Target, the DUF6483 family protein from Thermocaproicibacter melissae: MFYENDWVMRQINMLVQFAARVIFHKDTVEYDIEDESNLTDTDDLYLKIQKLLQEGKICEAEDLLFENRSDTEAYLTLALDFYQKLSKMSDEELEQHNFSRQEIYDGLKEVLFRFKGMPELPVEL

Starting nanobody, numbered sequentially along the chain: DVQLQASGGGSVQAGGSLRLSCVASQNIDRFVRAGWYRQVPGSQRERVALIVLEMPYDAGSVEGRFTISRDNAKNSIYLQMNNLKPEDSAVYYCRADDDNEYWGQGTQVTVSS

Co-folded model of the target and the binder:
Amino acid sequence: MFYENDWVMRQINMLVQFAARVIFHKDTVEYDIEDESNLTDTDDLYLKIQKLLQEGKICEAEDLLFENRSDTEAYLTLALDFYQKLSKMSDEELEQHNFSRQEIYDGLKEVLFRFKGMPELPVEL
Amino acid sequence: DVQLQASGGGSVQAGGSLRLSCVASQNIDRFVRAGWYRQVPGSQRERVALIVLEMPYDAGSVEGRFTISRDNAKNSIYLQMNNLKPEDSAVYYCRADDDNEYWGQGTQVTVSS
Repeated sequence: MFYENDWVMRQINMLVQFAARVIFHKDTVEYDIEDESNLTDTDDLYLKIQKLLQEGKICEAEDLLFENRSDTEAYLTLALDFYQKLSKMSDEELEQHNFSRQEIYDGLKEVLFRFKGMPELPVEL
Repeated sequence: DVQLQASGGGSVQAGGSLRLSCVASQNIDRFVRAGWYRQVPGSQRERVALIVLEMPYDAGSVEGRFTISRDNAKNSIYLQMNNLKPEDSAVYYCRADDDNEYWGQGTQVTVSS
């Protein structure tokens, strides 16, 4: 079921905040490379995703995110960071790159529902 | 191991319709995410449709002309393509994901003016 954009943005923000508080005990999360001289697999994924986003390849970036899905907290941080960045784009910008605000919401829901250790979400699939 | 078999491609005049099918060798209930992609020679694949559980999405580039669906009882994922244009001509690939990604072999769609 599709919802109005204002409601969809509130759900996206709520889900990110929920995960940040429940898993990380923070109000916000942002992906950060901690040691540039010793990159992890998730750091490599982050860099590839950022390059794709810089090129406007949103669907390809999302595909890569899910191809490398993991139950690690580093992966969850990356996925939250990814959807937060997308949510800041306008509806027109998302559409120009073959994406939509509704896809942000459902992709984020999928990440959270599949994450091992996530408590029951405040939304239905 | 899962195999995906894509079919339903062919030649059609502009304004026509085609329905692509993707049949899985195992139950598709395990795939939360599935999609259709297209590729012309010399270009990268473009995702044109995605379905997450029961929620379908299409790319803005297809202007609302394509609809993805799934039928778990038939182990199938479909792409209904309406009002086809010559620029829709491509090889179309289905994809389904669990912890691994699986691709169909592709089916050619050719739209003549």

All structures and binding outcomes here were computed, and none was measured.

The first variant of the starting nanobody swapped arginine 33 to lysine, tyrosine 57 to isoleucine and aspartate 99 to glycine. On the target, Arg33 had formed salt bridges with Glu62 and Glu110, Tyr57 had touched Phe2, Gln102, Glu103 and Asp106, and Asp99 had paired with Arg69 and Arg114. Predicted affinity was far lower, so the start remained the parent. No reliable complex emerged, and the loss could not be assigned to one swap.

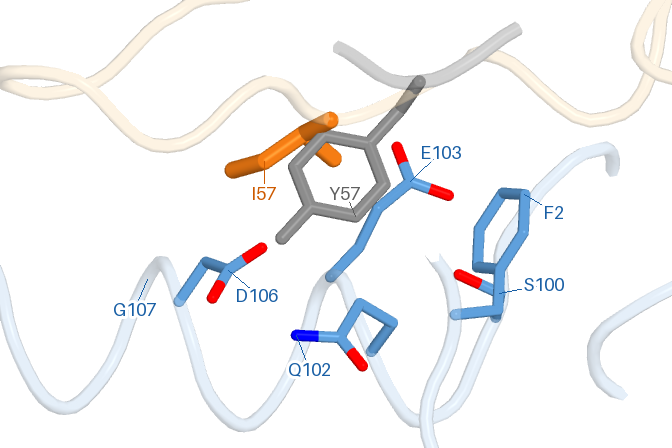
Tyrosine 57 (gray, old) to isoleucine (orange, new), near target Gln102, Glu103 and Asp106 (blue). Dashes in these pictures mark polar contacts in a single prediction; a bond that most other predictions lack is treated as absent in the text.

Arginine 33 to histidine changed only the CDR1 residue that bridged target Glu62 and Glu110 and lay against Phe66. The calculation strongly disfavored it. The binder could not be placed with confidence; histidine, shorter and mostly neutral, probably could not span the two acids.

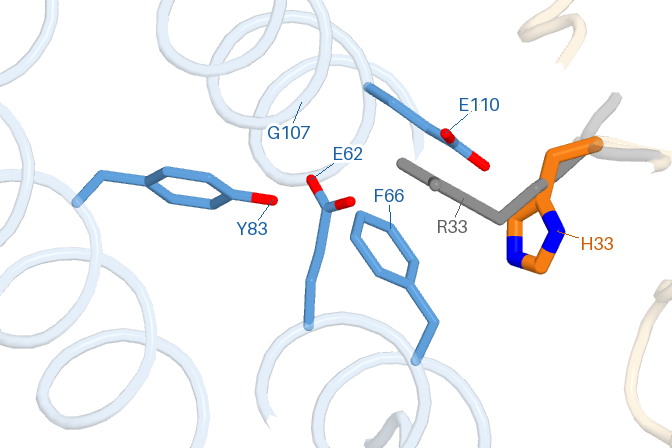
Arginine 33 to histidine, overlaid on the parent's pose, near target Glu62, Phe66 and Glu110.

In CDR3, arginine 95 to isoleucine replaced a salt-bridge partner of target Asp63 and Glu67. It was predicted to be very harmful. The binding geometry became uncertain, plausibly because a hydrocarbon offered these acids neither charge nor hydrogen bonds.

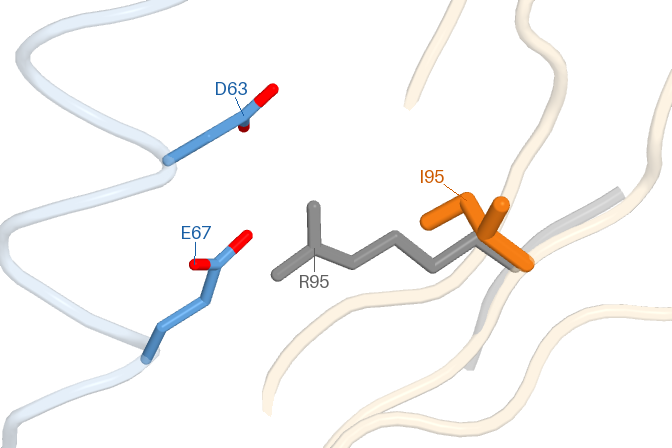
Arginine 95 to isoleucine, overlaid on the parent's pose, near target Asp63 and Glu67.

Glutamate 101 to histidine altered a CDR3 residue resting against target Glu67, acid beside acid. Predicted affinity was higher, and this variant became the parent. His101 kept the contact, although binder Arg95 lost its salt bridge to target Asp63. Relief of charge repulsion was the likely benefit.

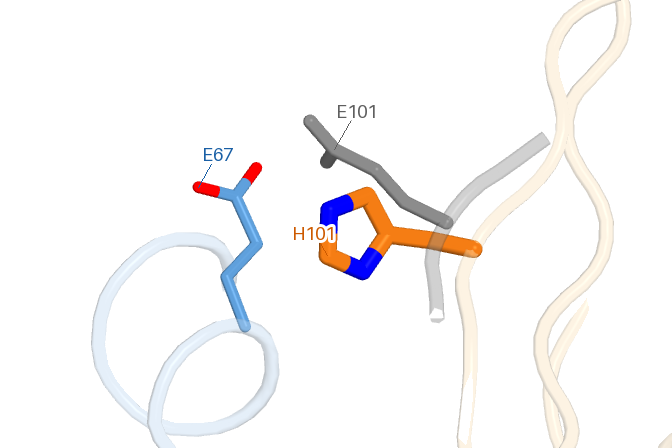
Glutamate 101 to histidine, beside target Glu67.

Arginine 33 to lysine was then tried alone, at the position contacting target Glu62, Phe66 and Glu110. The swap was computed to be unfavorable. Lys33 still touched Phe66 but paired with target Asp63 instead of the glutamates, suggesting that arginine's reach and broad guanidinium group mattered beyond its charge.

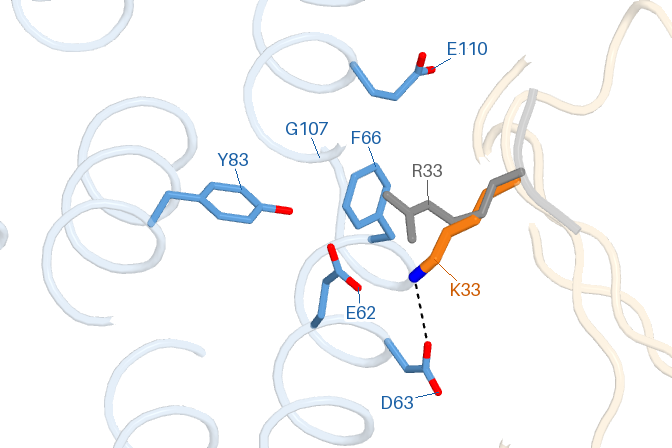
Arginine 33 to lysine, near target Glu62, Asp63, Phe66 and Glu110.

In CDR2, leucine 53 to phenylalanine replaced a side chain that touched target Leu125. The calculation strongly favored this variant, making it the parent. The ring lay against target Lys109, Glu110, Phe113 and Leu125, probably covering surface that leucine could not. Binder Val32 also reached target Phe113, while binder Val52 and Met55 met target Asp106.

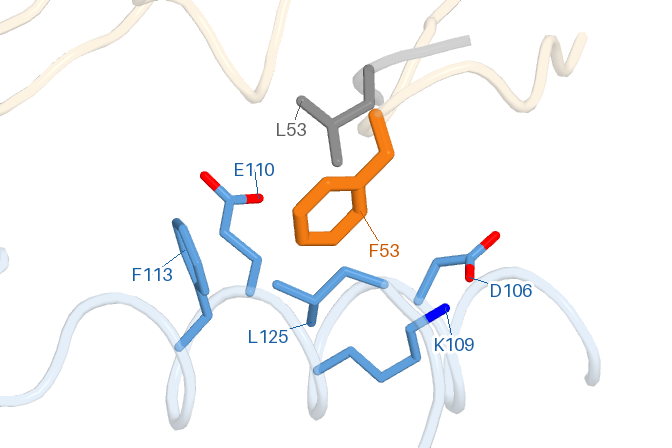
Leucine 53 to phenylalanine, near target Lys109, Glu110, Phe113 and Leu125.

Phenylalanine 53 to valine put a small branched residue where the ring had met target Lys109, Glu110, Phe113 and Leu125. Predicted affinity was lower. Val53 reached only Leu125, and binder Val32 and Met55 lost their recent contacts, consistent with a need for bulk here.

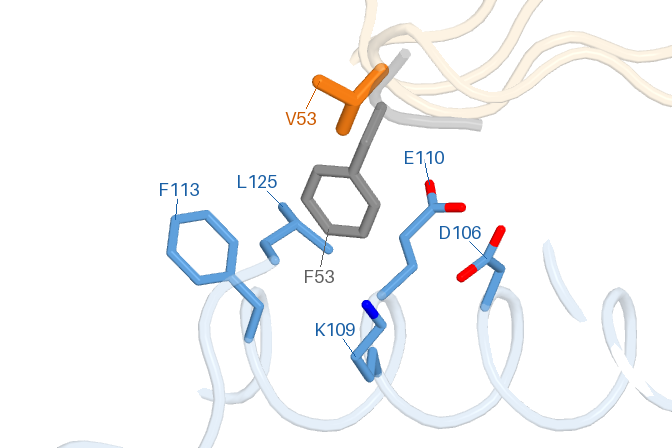
Phenylalanine 53 to valine, near target Lys109, Glu110, Phe113 and Leu125.

The next variant combined valine 32 to isoleucine, methionine 55 to asparagine and histidine 101 to serine. On the target, Val32 had touched Glu110 and Phe113, Met55 had touched Asp106, and His101 had touched Glu67. The set was predicted to be helpful and was carried forward as the parent. Ile32 additionally reached target Arg114, Asn55 hydrogen-bonded to Asp106, and Ser101 stayed against Glu67. The backbone of binder Arg30 also bonded to Arg114, while binder Phe53 lost target Phe113 and some contact with target Asn98 disappeared. Added packing and hydrogen bonding may both have helped, but no swap was isolated.

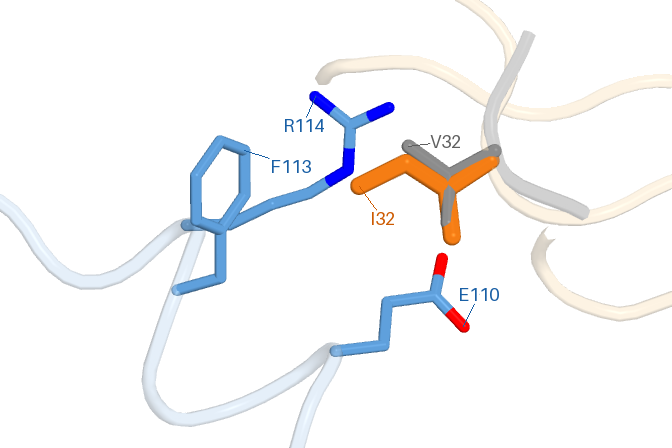
Valine 32 to isoleucine, near target Glu110, Phe113 and Arg114.

Aspartate 97 to tyrosine changed a CDR3 residue that only grazed target Phe66 and Arg114. Predicted affinity was about the same, and the parent stayed. Tyr97 lay against Phe66 and hydrogen-bonded to target Asp63, but binder Arg95 and Ser101 lost contacts, perhaps offsetting the gain.

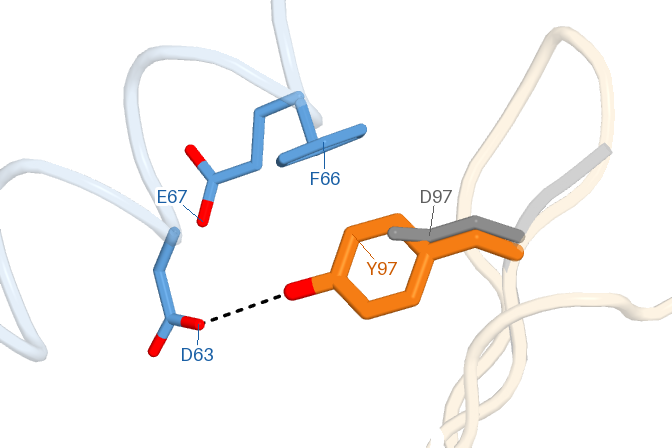
Aspartate 97 to tyrosine, near target Asp63, Phe66 and Glu67.

Arginine 33 to tyrosine, phenylalanine 53 to arginine and tyrosine 57 to serine came together. On the target, Arg33 had bridged Glu62 and Glu110, Phe53 had covered Lys109, Glu110 and Leu125, and Tyr57 had hydrogen-bonded to Asp106 and the Gln102 backbone. The combination was computed to be highly unfavorable. No dependable binding mode was found, possibly because charge pairing and aromatic packing were disturbed at once.

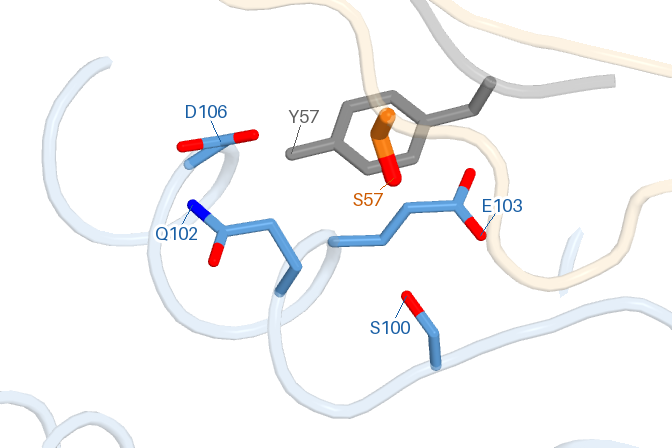
Tyrosine 57 to serine, near target Gln102, Glu103 and Asp106.

Another variant joined isoleucine 32 to tyrosine, phenylalanine 53 to lysine and arginine 95 to tyrosine. Ile32 and Phe53 had covered the patch around target Glu110, and Arg95 had bonded to the backbone of target Asp63. Predicted affinity was much lower. Tyr32 touched target Glu110, Arg114 and Leu125, but Lys53 only brushed Leu125 and Tyr95 scarcely met target Phe66. Lost packing and hydrogen bonding probably contributed, in unknown shares.

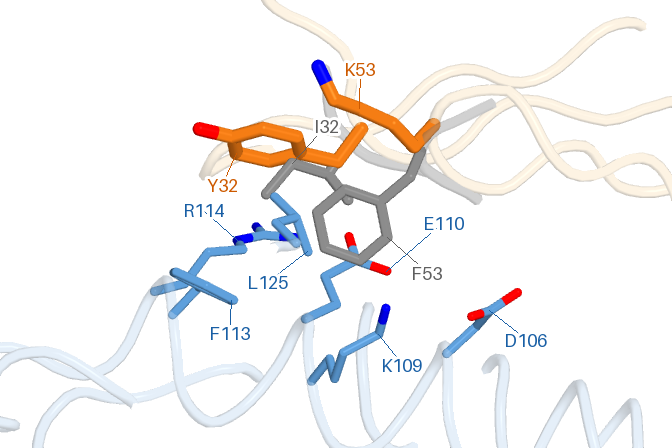
Isoleucine 32 to tyrosine and phenylalanine 53 to lysine, near target Glu110, Arg114 and Leu125.

Phenylalanine 31 to threonine replaced a CDR1 ring in marginal contact with target Arg114. It was predicted to be harmless but was not kept. Thr31 made no lasting target contact, suggesting that this side chain contributed little.

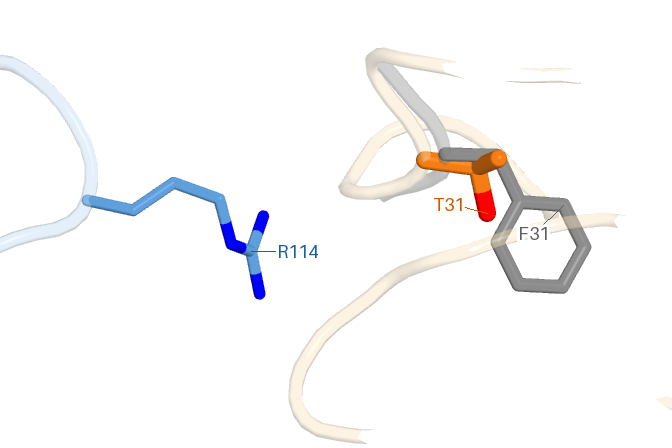
Phenylalanine 31 to threonine, near target Arg114.

Phenylalanine 31 to tryptophan was combined with tyrosine 57 to phenylalanine and serine 101 to isoleucine. On the target, Phe31 had grazed Arg114, Tyr57 had engaged Gln102, Glu103 and Asp106, and Ser101 had touched Glu67. The calculation showed no clear preference, leaving the parent in place. Trp31 found no stable partner, Ile101 kept Glu67, and Phe57 retained the packing without the hydrogen bonds. The ring seemed to matter more than its hydroxyl, though the other swaps could have compensated.

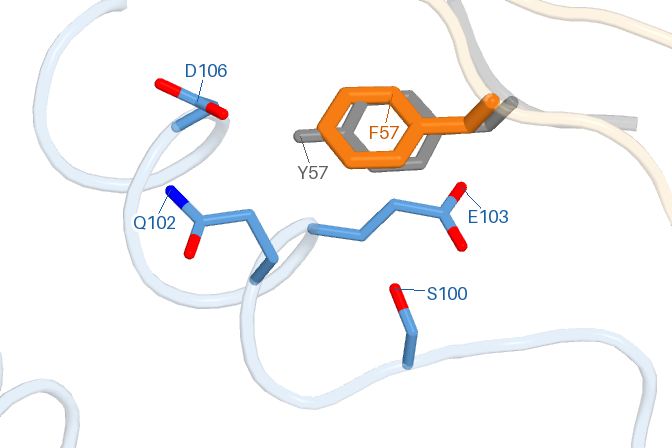
Tyrosine 57 to phenylalanine, near target Gln102, Glu103 and Asp106.

Tyrosine 57 to arginine changed only the CDR2 residue lying across target Gln102, Glu103 and Asp106. This was predicted to be harmful. Arg57 touched just Glu103 and formed no salt bridge, so a positive charge near these acids apparently could not replace the ring's fit.

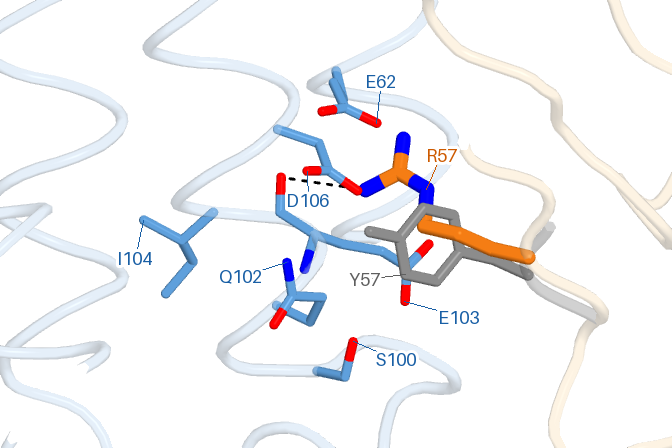
Tyrosine 57 to arginine, near target Gln102, Glu103 and Asp106.

Aspartate 98 to serine altered a CDR3 residue at the fringe of target Arg69 and Arg114. It was computed to be neutral and was not adopted. Ser98 was equally peripheral, suggesting that the acid had gained little from those arginines.

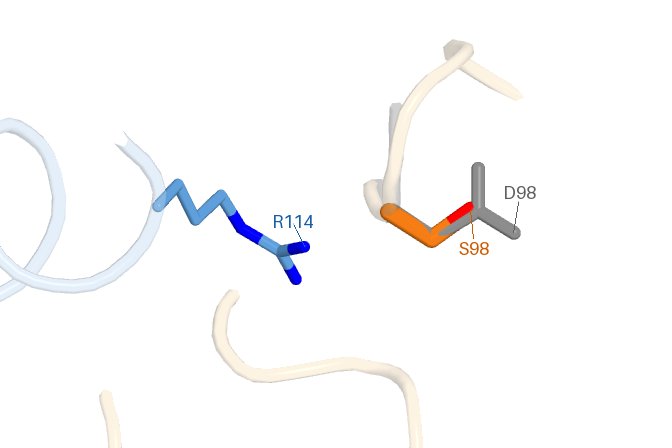
Aspartate 98 to serine, near target Arg114.

Serine 101 to asparagine revisited the contact with target Glu67. Predicted affinity hardly moved, and serine stayed. Asn101 only skimmed target Phe66 and Glu67, fitting the idea that avoiding a negative charge mattered more here than any particular contact.

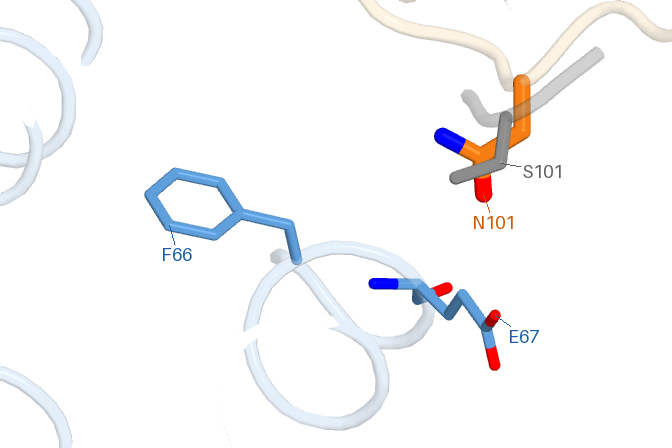
Serine 101 to asparagine, near target Phe66 and Glu67.

Arginine 33 to phenylalanine placed a ring at the position that met target Glu62, Phe66 and Glu110. The calculation heavily disfavored it. No trustworthy complex was obtained; any aromatic contact with Phe66 presumably could not repay the lost salt bridges.

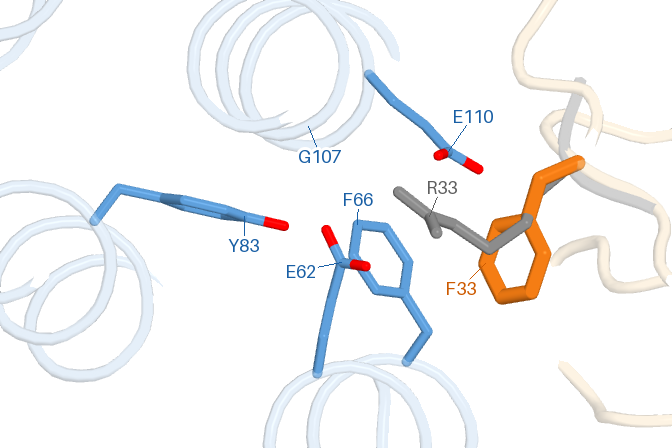
Arginine 33 to phenylalanine, overlaid on the parent's pose, near target Glu62, Phe66 and Glu110.

Aspartate 97 to serine shortened a side chain that lightly touched target Phe66 and Arg114. The swap was predicted to be harmless, without displacing the parent. Ser97 had no persistent target contact. With aspartate, tyrosine and serine faring alike, the position appeared permissive.

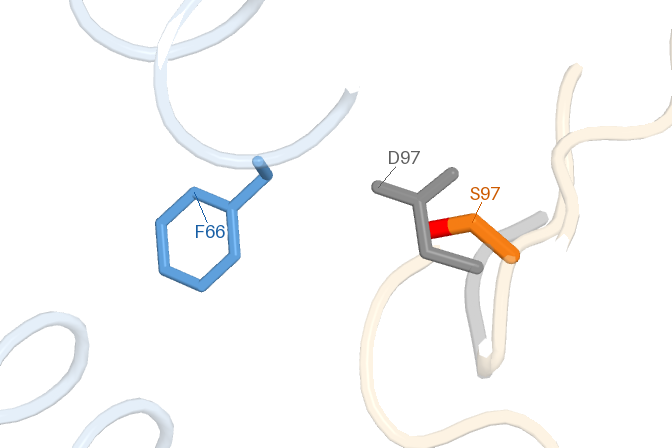
Aspartate 97 to serine, near target Phe66.

Phenylalanine 53 to valine, tyrosine 57 to valine and alanine 59 to phenylalanine were made together in CDR2. On the target, Phe53 had met Lys109, Glu110 and Leu125, Tyr57 had met Gln102, Glu103 and Asp106, and Ala59 had brushed Asn98. Predicted affinity was far lower. Val53 retained only Leu125 and Val57 only Glu103, while Phe59 found no steady partner and binder Asn55 lost its hydrogen bond to Asp106. Removing both packed rings was the likely cause, though a cost from Phe59 could not be excluded.

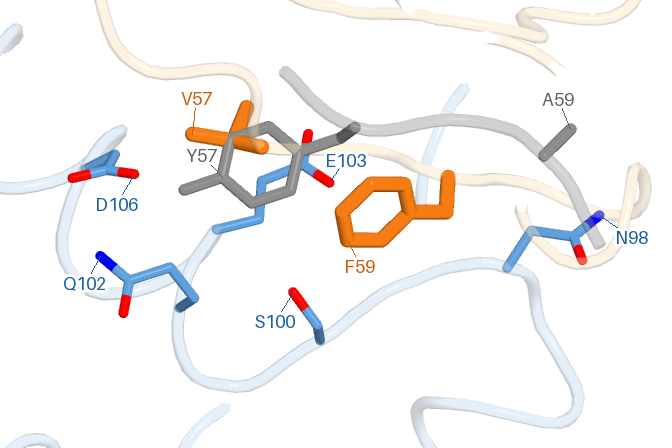
Tyrosine 57 to valine and alanine 59 to phenylalanine, near target Asn98, Gln102, Glu103 and Asp106.

The best design overall carried Ile32, Phe53, Asn55 and Ser101, and its predicted affinity was far higher than the start's.

Its sequence: DVQLQASGGGSVQAGGSLRLSCVASQNIDRFIRAGWYRQVPGSQRERVALIVFENPYDAGSVEGRFTISRDNAKNSIYLQMNNLKPEDSAVYYCRADDDNSYWGQGTQVTVSS

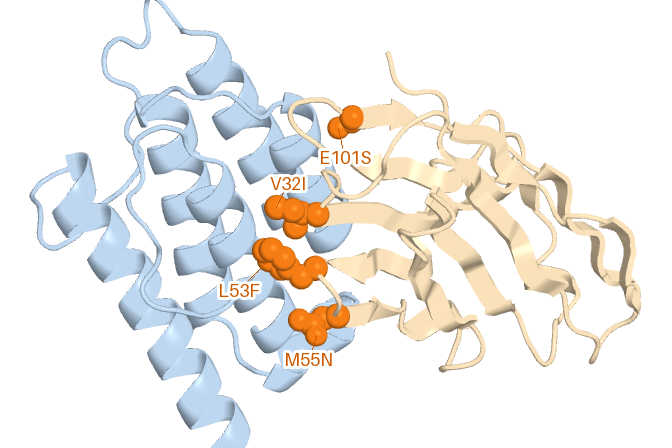
The final complex, with the target pale blue, the binder pale orange and side chains differing from the start as orange spheres.

The predictions favored a binder that met this target's acids with well-placed arginines and covered the adjoining helical surface with rings. Binder Arg33 bridged target Glu62 and Glu110, and Arg95 was preferred near target Asp63. The binder's framework residues Tyr37 and Arg47 also engaged this acidic patch but were never varied. Phenylalanine was favored at binder position 53, toward target Lys109, Glu110 and Leu125, as was an aromatic at 57, across target Gln102, Glu103 and Asp106. Binder Ile32, Asn55 and Ser101 were favored as a set, while positions 31, 97 and 98 tolerated change. The calculations argued against replacing Arg33, even with lysine, against small or positively charged residues at 53 and 57, and against an acid at 101 facing target Glu67.